Designing a nanobody against a ribonuclease P protein

The target was the protein component of ribonuclease P, the enzyme that trims the 5′ leader from precursor tRNA, from a bacterium of the Parcubacteria group. The site covered a helical stretch near the N-terminus, the neighbouring strands and adjoining loops.

Target sequence: MLAKKYRLAKEKDFKKIIASGRSFFSPSFRLRYLATNLDFSRLAVIVSAKISKKATVRNRLKRQMREIIRLNLKQIKPGYDILVYFKNQALGKDYHELEQEFISALKKLRLV

Starting nanobody (VHH) sequence: QVQLQESGGGLVQAGGSLTLSCAVSGLTDDFTFMGWFRQAPGKEREFVAAILVLIDLKYYTDSVKGRFTISRDNAKNTVFLQMNSLKPEDTAVYYCAARDDEGGGYSTSANQYAYWGQGTQVTVSS

Folding the sequences together gives this model.
């Protein structure tokens, strides 16, 4: 379970990252990130209904990514808001594949 | 292919209301901004409002805040612009636009939008 302080949740913060953030594209997901003045980073995970109409599938993907984030949180560079949203290719991936892809993306962005 | 078709324009008295509709087909990525721009004679096309479909975030230019509302009917793939308290300065051709998702950001710049409708005339008489 990702602690509340590390969750990107407020509408105003979503508007800032959407307006001024940068994007990174990978096969299973898209990242959007924005530097902040905080001494920690906050993350949100989004799964669109277009990926699957089944709430059980969407909730499974959310739980997997939140656990990946939780276990790697210490390594994530502080001072960023990060939005993770899944693409269809994520449906064919297991936990390890998603974790490796996520960490690889963060390394390329110098956020780990 | 992405196609956008506006409807609902017309002539209205100042202080009146109109609802513009934009029928949308062919969008495959739901991290997409849908928006309204307008162009008055002799002026540049200007941003009016946008909605990020994925998480229902709405943006407005300052001159329309409190008067215009952008919304979406998820069931019908339709974007709406409810225009209330209309002023003669709102007279323009209104365009529905969709952003090609090249970096996913919010933009008020028309050149960041890849897909456009044909426009619908709104005329506000005093």
């Amino acid at each position: 379970m990702l602690a509340k302080k590390y969750r990107l949740a407020k509408e105003k913060d979503f508007k800032k990252i959407i307006a001024s953030g940068r994007s990174f594209f990978s096969p299973s997901f898209r990242l959007r990130y924005l530097a902040t003045n905080l001494d920690f980073s906050r993350l949100a995970v989004i799964v669109s209904a277009k990926i699957s109409k089944k709430a059980t599938v969407r909730n499974r993907l959310k739980r997997q990514m939140r656990e990946i984030i939780r276990l790697n949180l210490k390594q994530i560079k502080p001072g960023y808001d990060i939005l993770v949203y899944f693409k269809n290719q994520a449906l064919g991936k297991d936990y390890h594949e998603l974790e490796q892809e996520f960490i690889s993306a963060l390394k390329k962005l110098r956020l780990v | 292919q992405v196609q956008l078709q506006e409807s609902g324009g017309g002539l209205v008295q100042a202080g009146g209301s109109l609802t513009l509709s934009c029928a949308v087909s062919g969008l495959t990525d739901d991290f997409t901004f849908m928006g309204w721009f307008r162009q008055a004679p002799g002026k540049e096309r200007e941003f009016v409002a946008a909605i990020l479909v994925l998480i229902d975030l709405k943006y407005y230019t300052d001159s329309v805040k409190g008067r215009f509302t952008i919304s979406r009917d998820n069931a019908k793939n339709t974007v709406f612009l409810q225009m209330n308290s209309l002023k003669p300065e709102d007279t323009a051709v209104y365009y529905c636009a969709a952003r090609d998702d090249e970096g996913g950001g919010y933009s008020t710049s028309a050149n960041q939008y890849a897909y456009w409708g044909q426009g619908t005339q709104v005329t506000v008489s005093s």

All structures and effects on binding described here came from prediction, and none was measured in a laboratory. Residues are numbered sequentially along each chain, without an antibody numbering scheme. Each design was made from, and compared with, the best one so far, called the reference. Swaps always refer to the binder.

With Phe33Ile, Leu54Tyr and Glu102Ser, the binder was predicted to hold the target more loosely than the starting design. In CDR1, Phe33 had rested on target Ile18, and in CDR2, Leu54 had nestled against target Ile46, Ser48 and Tyr85. Glu102 in CDR3 had only grazed target Phe25. The variant could not be placed reliably, so its contacts were unknown. Tyrosine may have been too bulky at 54, but no swap was tested alone.

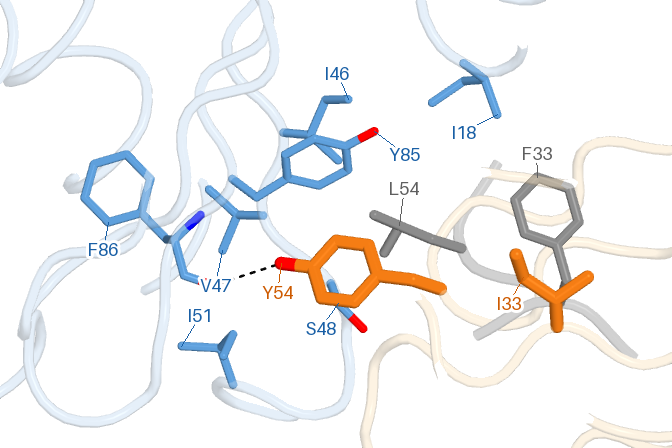
Leu54Tyr and Phe33Ile near target Ile18, Ile46, Ser48 and Tyr85, with old side chains gray, new ones orange and target residues blue, as in all close-ups. In every panel, a dashed line is a polar contact in that particular model; the text counts only contacts that most of the models share.

For the Asp30Pro, Asp101Thr and Gly104Ile variant, computed binding showed a loss relative to the reference. Binder Asp30 had hydrogen-bonded to target Ser48 and leaned on Lys50, Asp101 had formed a salt bridge with target Arg30, and Gly104 had brushed target Arg32. No dependable pose emerged. Removing acidic groups beside a basic surface, or stiffening CDR1 with proline, could have been responsible.

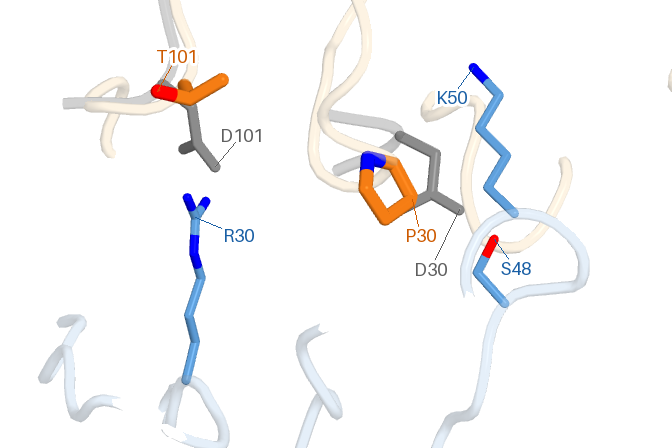
Asp30Pro and Asp101Thr near target Arg30, Ser48 and Lys50.

Upon Gly105Asn, the complex was predicted to form more readily. This CDR3 glycine had only skimmed target Ile18 and Arg32. Asparagine lay against target Ala19 and hydrogen-bonded to its backbone and to Arg32. Its amide can both donate and accept hydrogen bonds, which apparently outweighed the loss of the salt bridge between binder Asp101 and target Arg30. This design became the reference.

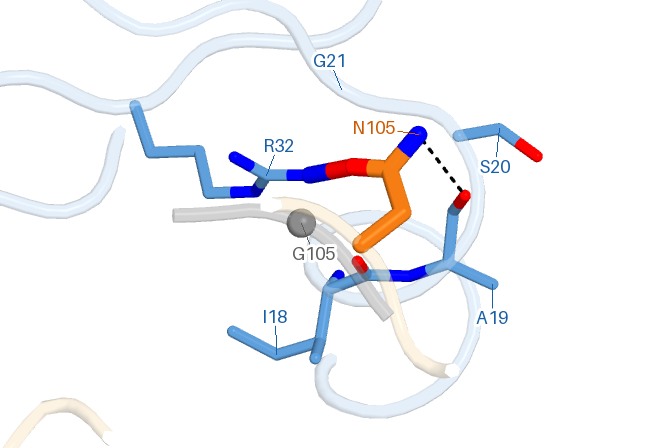
Gly105Asn among target Ile18, Ala19, Gly21 and Arg32.

Leu27Tyr with Asp29Glu gave a binder expected to attach less tightly. In CDR1, Leu27 had made a backbone hydrogen bond to target Lys50, and Asp29 a salt bridge with target Arg30. Glutamate kept the charge, but both side chains grew. With the variant's placement uncertain, the cause stayed open.

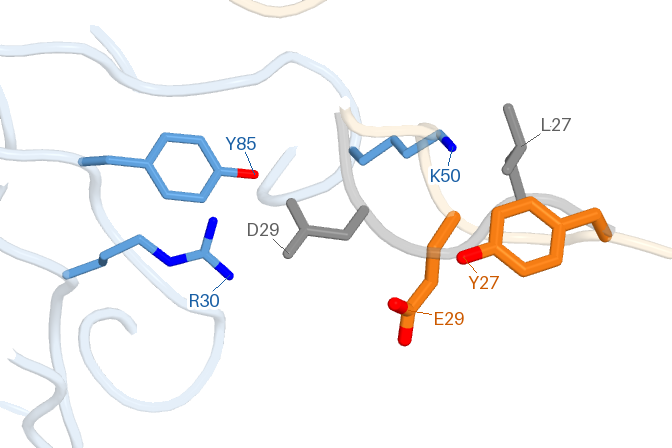
Asp29Glu and Leu27Tyr laid onto the earlier pose, near target Arg30, Lys50 and Tyr85.

When Asp30Gly, Leu57Pro and Tyr106Thr were examined together, the result was a large predicted loss. Asp30 had engaged target Ser48 and Lys50, the latter through a salt bridge, while Tyr106 had only lightly touched target Ile18 and Ala19. Leu57 in CDR2 had covered target Glu11, Phe14, Lys15 and Ile18. The model found no convincing arrangement, plausibly because the swaps removed both a polar anchor and a broad contact with the helix.

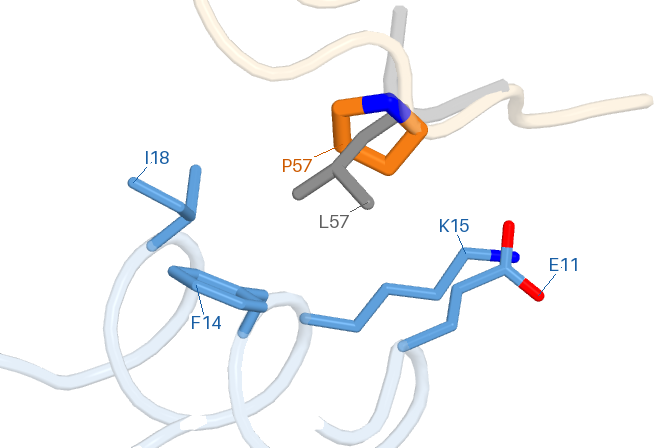
Leu57Pro laid onto the earlier pose, facing target Glu11, Phe14, Lys15 and Ile18.

After Asp29Ser, Phe31Asp and Ser109Asn, the modelled complex formed more readily. Position 29 gave up its salt bridge with target Arg30 and merely brushed Lys50. Asp31 took over that bridge, replacing a ring that had lain against target Ile18, Arg30, Arg32 and Tyr85. Position 109 had no lasting contact either way. Binder Thr28, Tyr59 and Gly104 also gained hydrogen bonds to target Lys50, Lys15 and Arg32, respectively, so the benefit may have come from the loops settling differently. All three swaps were carried forward.

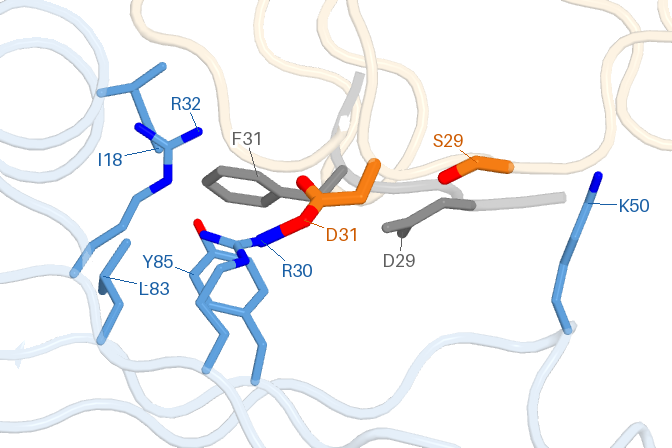
Phe31Asp and Asp29Ser near target Ile18, Arg30, Arg32, Lys50 and Tyr85.

With Leu54Ile and Ile55Leu in CDR2, the binder was predicted to grip the target more tightly. Ile54 kept the contacts with target Ile46, Ser48 and Tyr85, while Leu55 reached Ile18 as well as Ile46. Binder Tyr59 lost its hydrogen bond to target Lys15, and Tyr106 its contact with Ala19. Since the swaps changed only branching, a better fit to this hydrophobic patch was the likely explanation. The pair entered the reference.

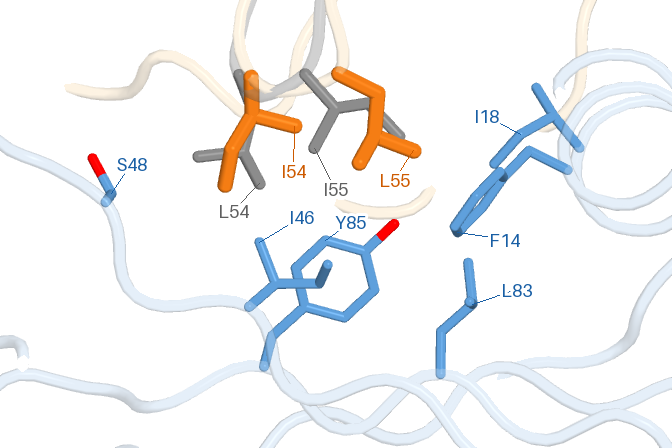
Leu54Ile and Ile55Leu beside target Phe14, Ile18, Ile46, Ser48 and Tyr85.

For Asp31Ser alone, computed binding was about level with the reference. Serine replaced the salt bridge to target Arg30 with a faint touch, suggesting that the bridge contributed little. An exposed ion pair often gains about as much as it pays to shed water. Asp31 was retained.

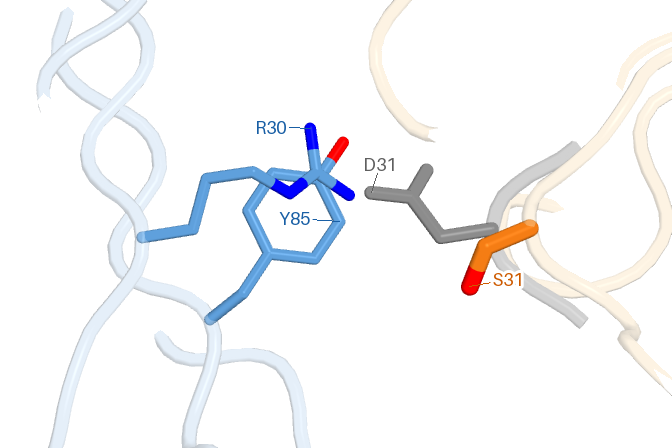
Asp31Ser beside target Arg30 and Tyr85.

Upon Leu27Phe, Ser29Gly and Phe33Ile, the complex was expected to form less readily. Position 27 lost its slight contact with target Lys50, position 29 still grazed that lysine, and Ile33 hardly reached target Ile18. Binder Asp30 also slipped off Lys50. A disturbed CDR1 conformation would fit these changes, though no single swap could be blamed.

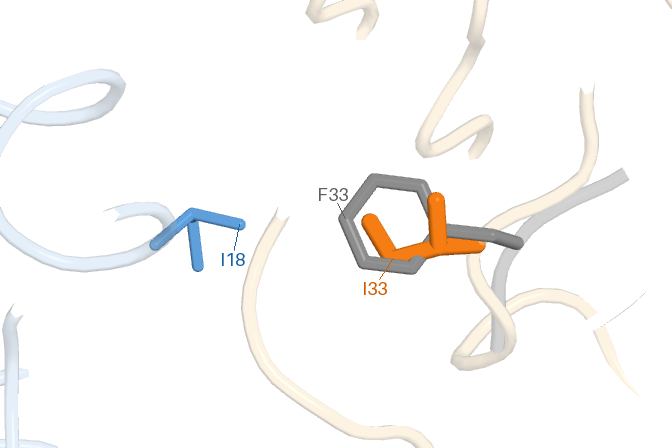
Phe33Ile next to target Ile18.

Ile54Phe with Leu55Tyr was predicted to make the binder hold far more loosely. The aliphatic pair had fitted against target Ile18, Ile46, Ser48 and Tyr85, and the aromatic version gave no trustworthy pose. Together with the earlier design containing Leu54Tyr, this suggested that the patch had little room for rings.

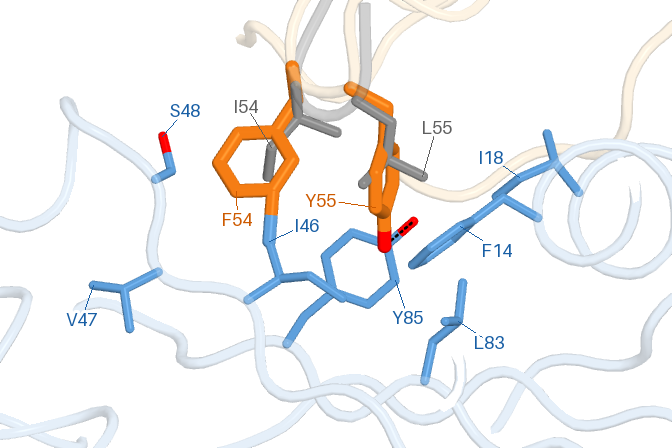
Leu55Tyr and Ile54Phe near target Phe14, Ile18, Ile46, Ser48 and Tyr85.

The Asp30Asn and Leu52Gly variant showed a large loss in modelled binding. Asp30 had held target Ser48 and Lys50, and Leu52 in CDR2 had rested on target Ile18. The new interface could not be resolved. Asparagine removed the charge beside the lysine and glycine removed a hydrophobic side chain, and either could have mattered.

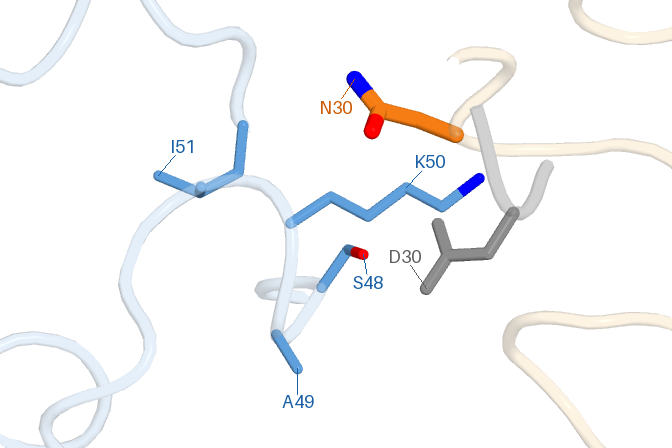
Asp30Asn by the target loop containing Ser48, Ala49 and Lys50.

Following Ser29Asn and Gly104Ala, the complex was predicted to form about as readily as before. Asn29 skimmed target Lys50 as serine had, and Ala104 kept the hydrogen bond to target Arg32. That bond came from the binder's backbone, which probably explained why a methyl group made little difference. The reference stayed unchanged.

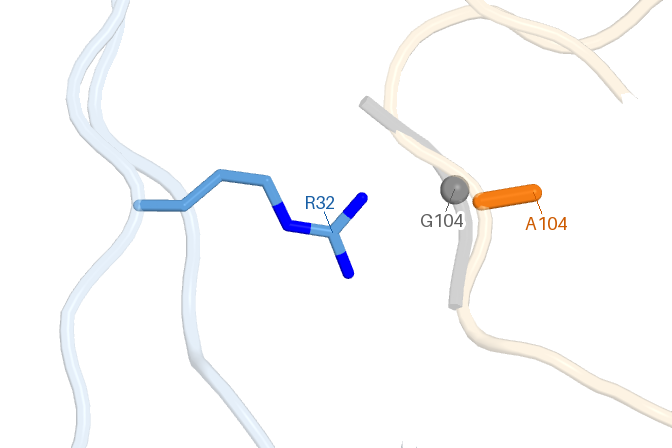
Gly104Ala beside target Arg32.

With Asn105Tyr and Tyr106Ile in CDR3, the binder was expected to attach much more weakly. Asn105 had lain against target Ile18 and Ala19 and hydrogen-bonded to Arg32 and the Gly21 backbone, whereas tyrosine only brushed Ile18 and Ala19. Ile106 lost the backbone-to-backbone bond with target Ile18, and binder Gly104 let go of Arg32. A new contact between binder Leu55 and target Phe14 apparently could not offset the dismantled network.

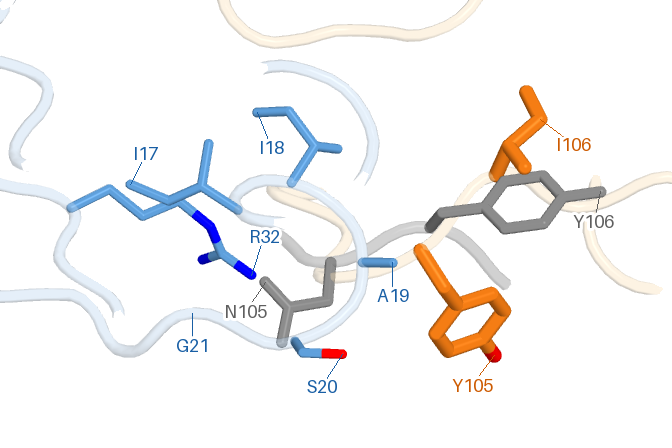
Asn105Tyr and Tyr106Ile near target Ile18, Ala19, Gly21 and Arg32.

Computed binding for Asp31Gln with Leu55Asn fell far below the reference. Asp31 had paired with target Arg30, and Leu55 had sat against target Ile18 and Ile46. The variant had no reliable placement. Because serine had been tolerated at 31, suspicion fell mainly on the polar amide introduced at hydrophobic position 55, although glutamine was never tested alone.

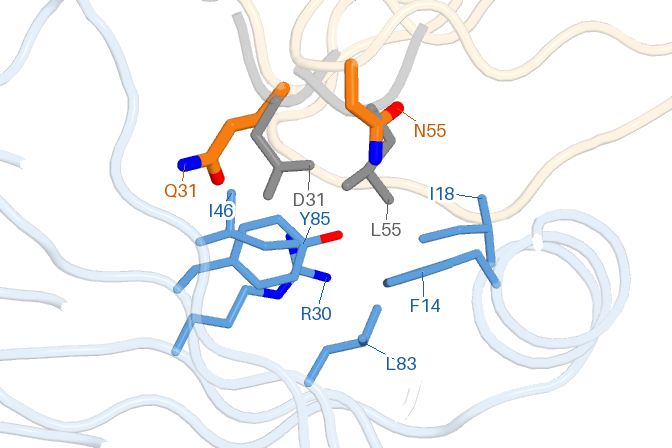
Asp31Gln and Leu55Asn near target Ile18, Arg30, Ile46 and Tyr85.

Upon Thr32Val and Asp101Gly, the complex was predicted to form more readily. Position 32 in CDR1 had no persistent target contact before or after. Asp101 had none by this stage, but Gly101 made a backbone hydrogen bond to target Arg32 while binder Gly103 lost one. This exchange did not clearly explain the gain. Both swaps were kept.

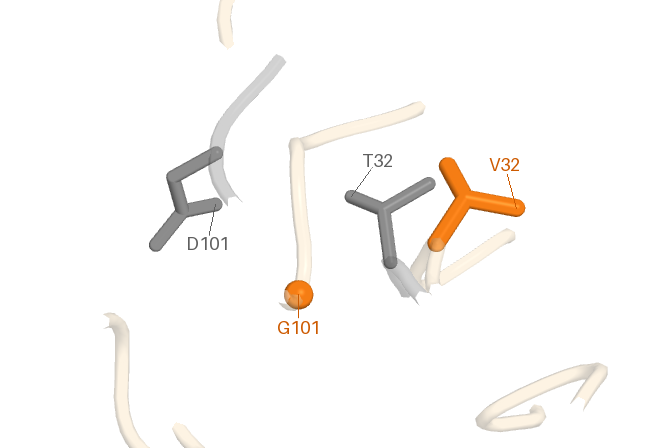
Asp101Gly and Thr32Val, with the old binder laid onto the new pose and no target residue close enough to draw.

Asp30Ser with Asp56Asn left the binder more loosely attached in the prediction. Ser30 only grazed target Ser48, giving up the hydrogen bond there and the contact with Lys50. Asn56 in CDR2 came lightly against target Glu11, where aspartate had made no lasting contact. The shorter, neutral side chain at 30 was the likelier cause.

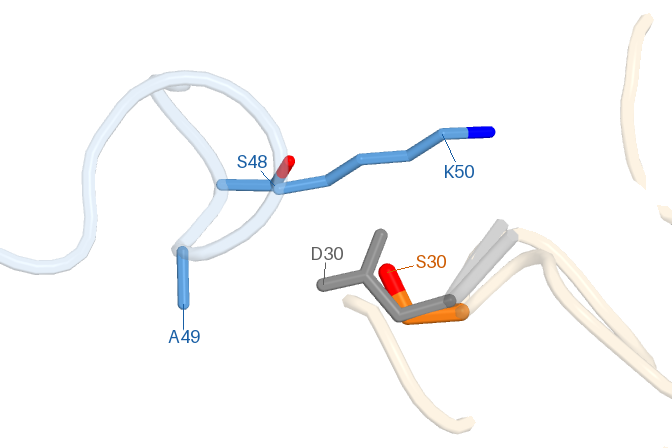
Asp30Ser beside target Ser48, Ala49 and Lys50.

For Phe33Leu, Gly101Leu and Gly104Ser together, the result was a predicted gain in binding. Leu101 and Ser104 kept their backbone hydrogen bonds to target Arg32, while Leu33 and binder Asn105 both drew away from target Ile18. The contacts did not account for the improvement, though replacing glycines may have made CDR3 less flexible. This design became the reference.

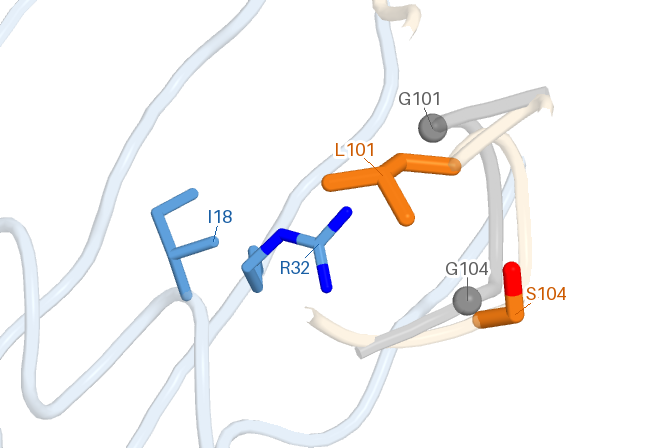
Gly101Leu and Gly104Ser near target Ile18 and Arg32.

After Leu101Ser and Asn111Ser in CDR3, the modelled complex formed far less readily. Ser101 lost the backbone bond to target Arg32, and position 111 had no steady contact in either form. The pose shifted: binder Asp30 moved from target Lys50 toward Ser48 and Ala49, and Asp31 lost its salt bridges with target Arg30 and Arg32. Since glycine had also worked at 101, altered loop conformation seemed a better explanation than lost bulk alone.

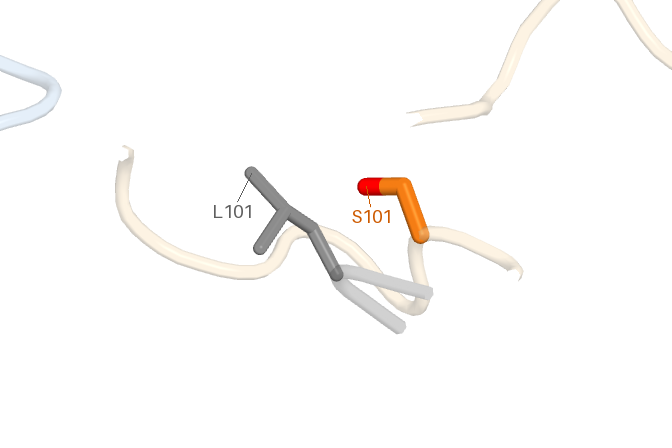
Leu101Ser, with the old binder laid onto the new pose and no target residue close enough to draw.

The best design overall was the one that introduced Phe33Leu, Gly101Leu and Gly104Ser. It also carried Asp29Ser, Phe31Asp, Thr32Val, Leu54Ile, Ile55Leu, Gly105Asn and Ser109Asn. It was predicted to bind far better than the start, with a confidently modelled interface.

Final sequence: QVQLQESGGGLVQAGGSLTLSCAVSGLTSDDVLMGWFRQAPGKEREFVAAILVILDLKYYTDSVKGRFTISRDNAKNTVFLQMNSLKPEDTAVYYCAARDLEGSNYSTNANQYAYWGQGTQVTVSS

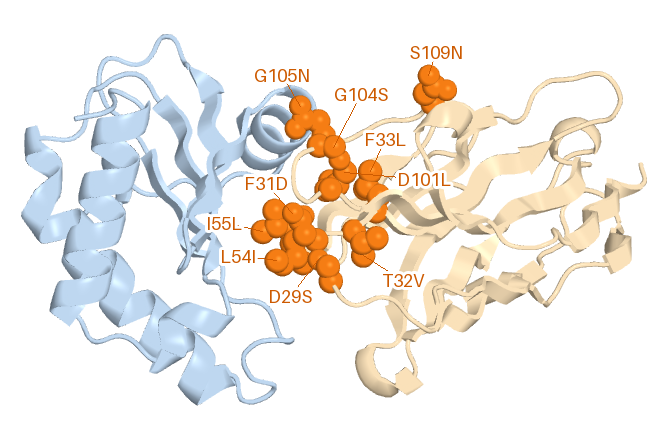
The final complex, with the target pale blue, the binder pale orange and side chains that differ from the start as orange spheres.

The predictions favored aliphatic CDR2 side chains over the target's hydrophobic patch: Leu52 on Ile18, Ile54 on Ile46 and Tyr85, Leu55 on Phe14, Ile18 and Ile46, and Leu57 along the helix. In CDR3 they favored Asn105, the only swap that improved predicted binding when tested alone, bonding to target Arg32 and the Ala19 and Gly21 backbone. Backbone bonds from binder positions 101 and 104 to Arg32, and from Tyr106 to Ile18, completed that network. In CDR1 they favored Asp30 beside target Ser48 and Lys50, since every design that replaced it fared worse. Asp31 suited the target's arginines but could give way to serine, and position 29 accepted serine or asparagine. On the evidence of combined swaps, the changes to avoid were rings at 27, 54, 55 or 105, a polar residue at 55, isoleucine at 33, glycine at 52, proline at 57, serine or threonine at 101, and replacing Tyr106.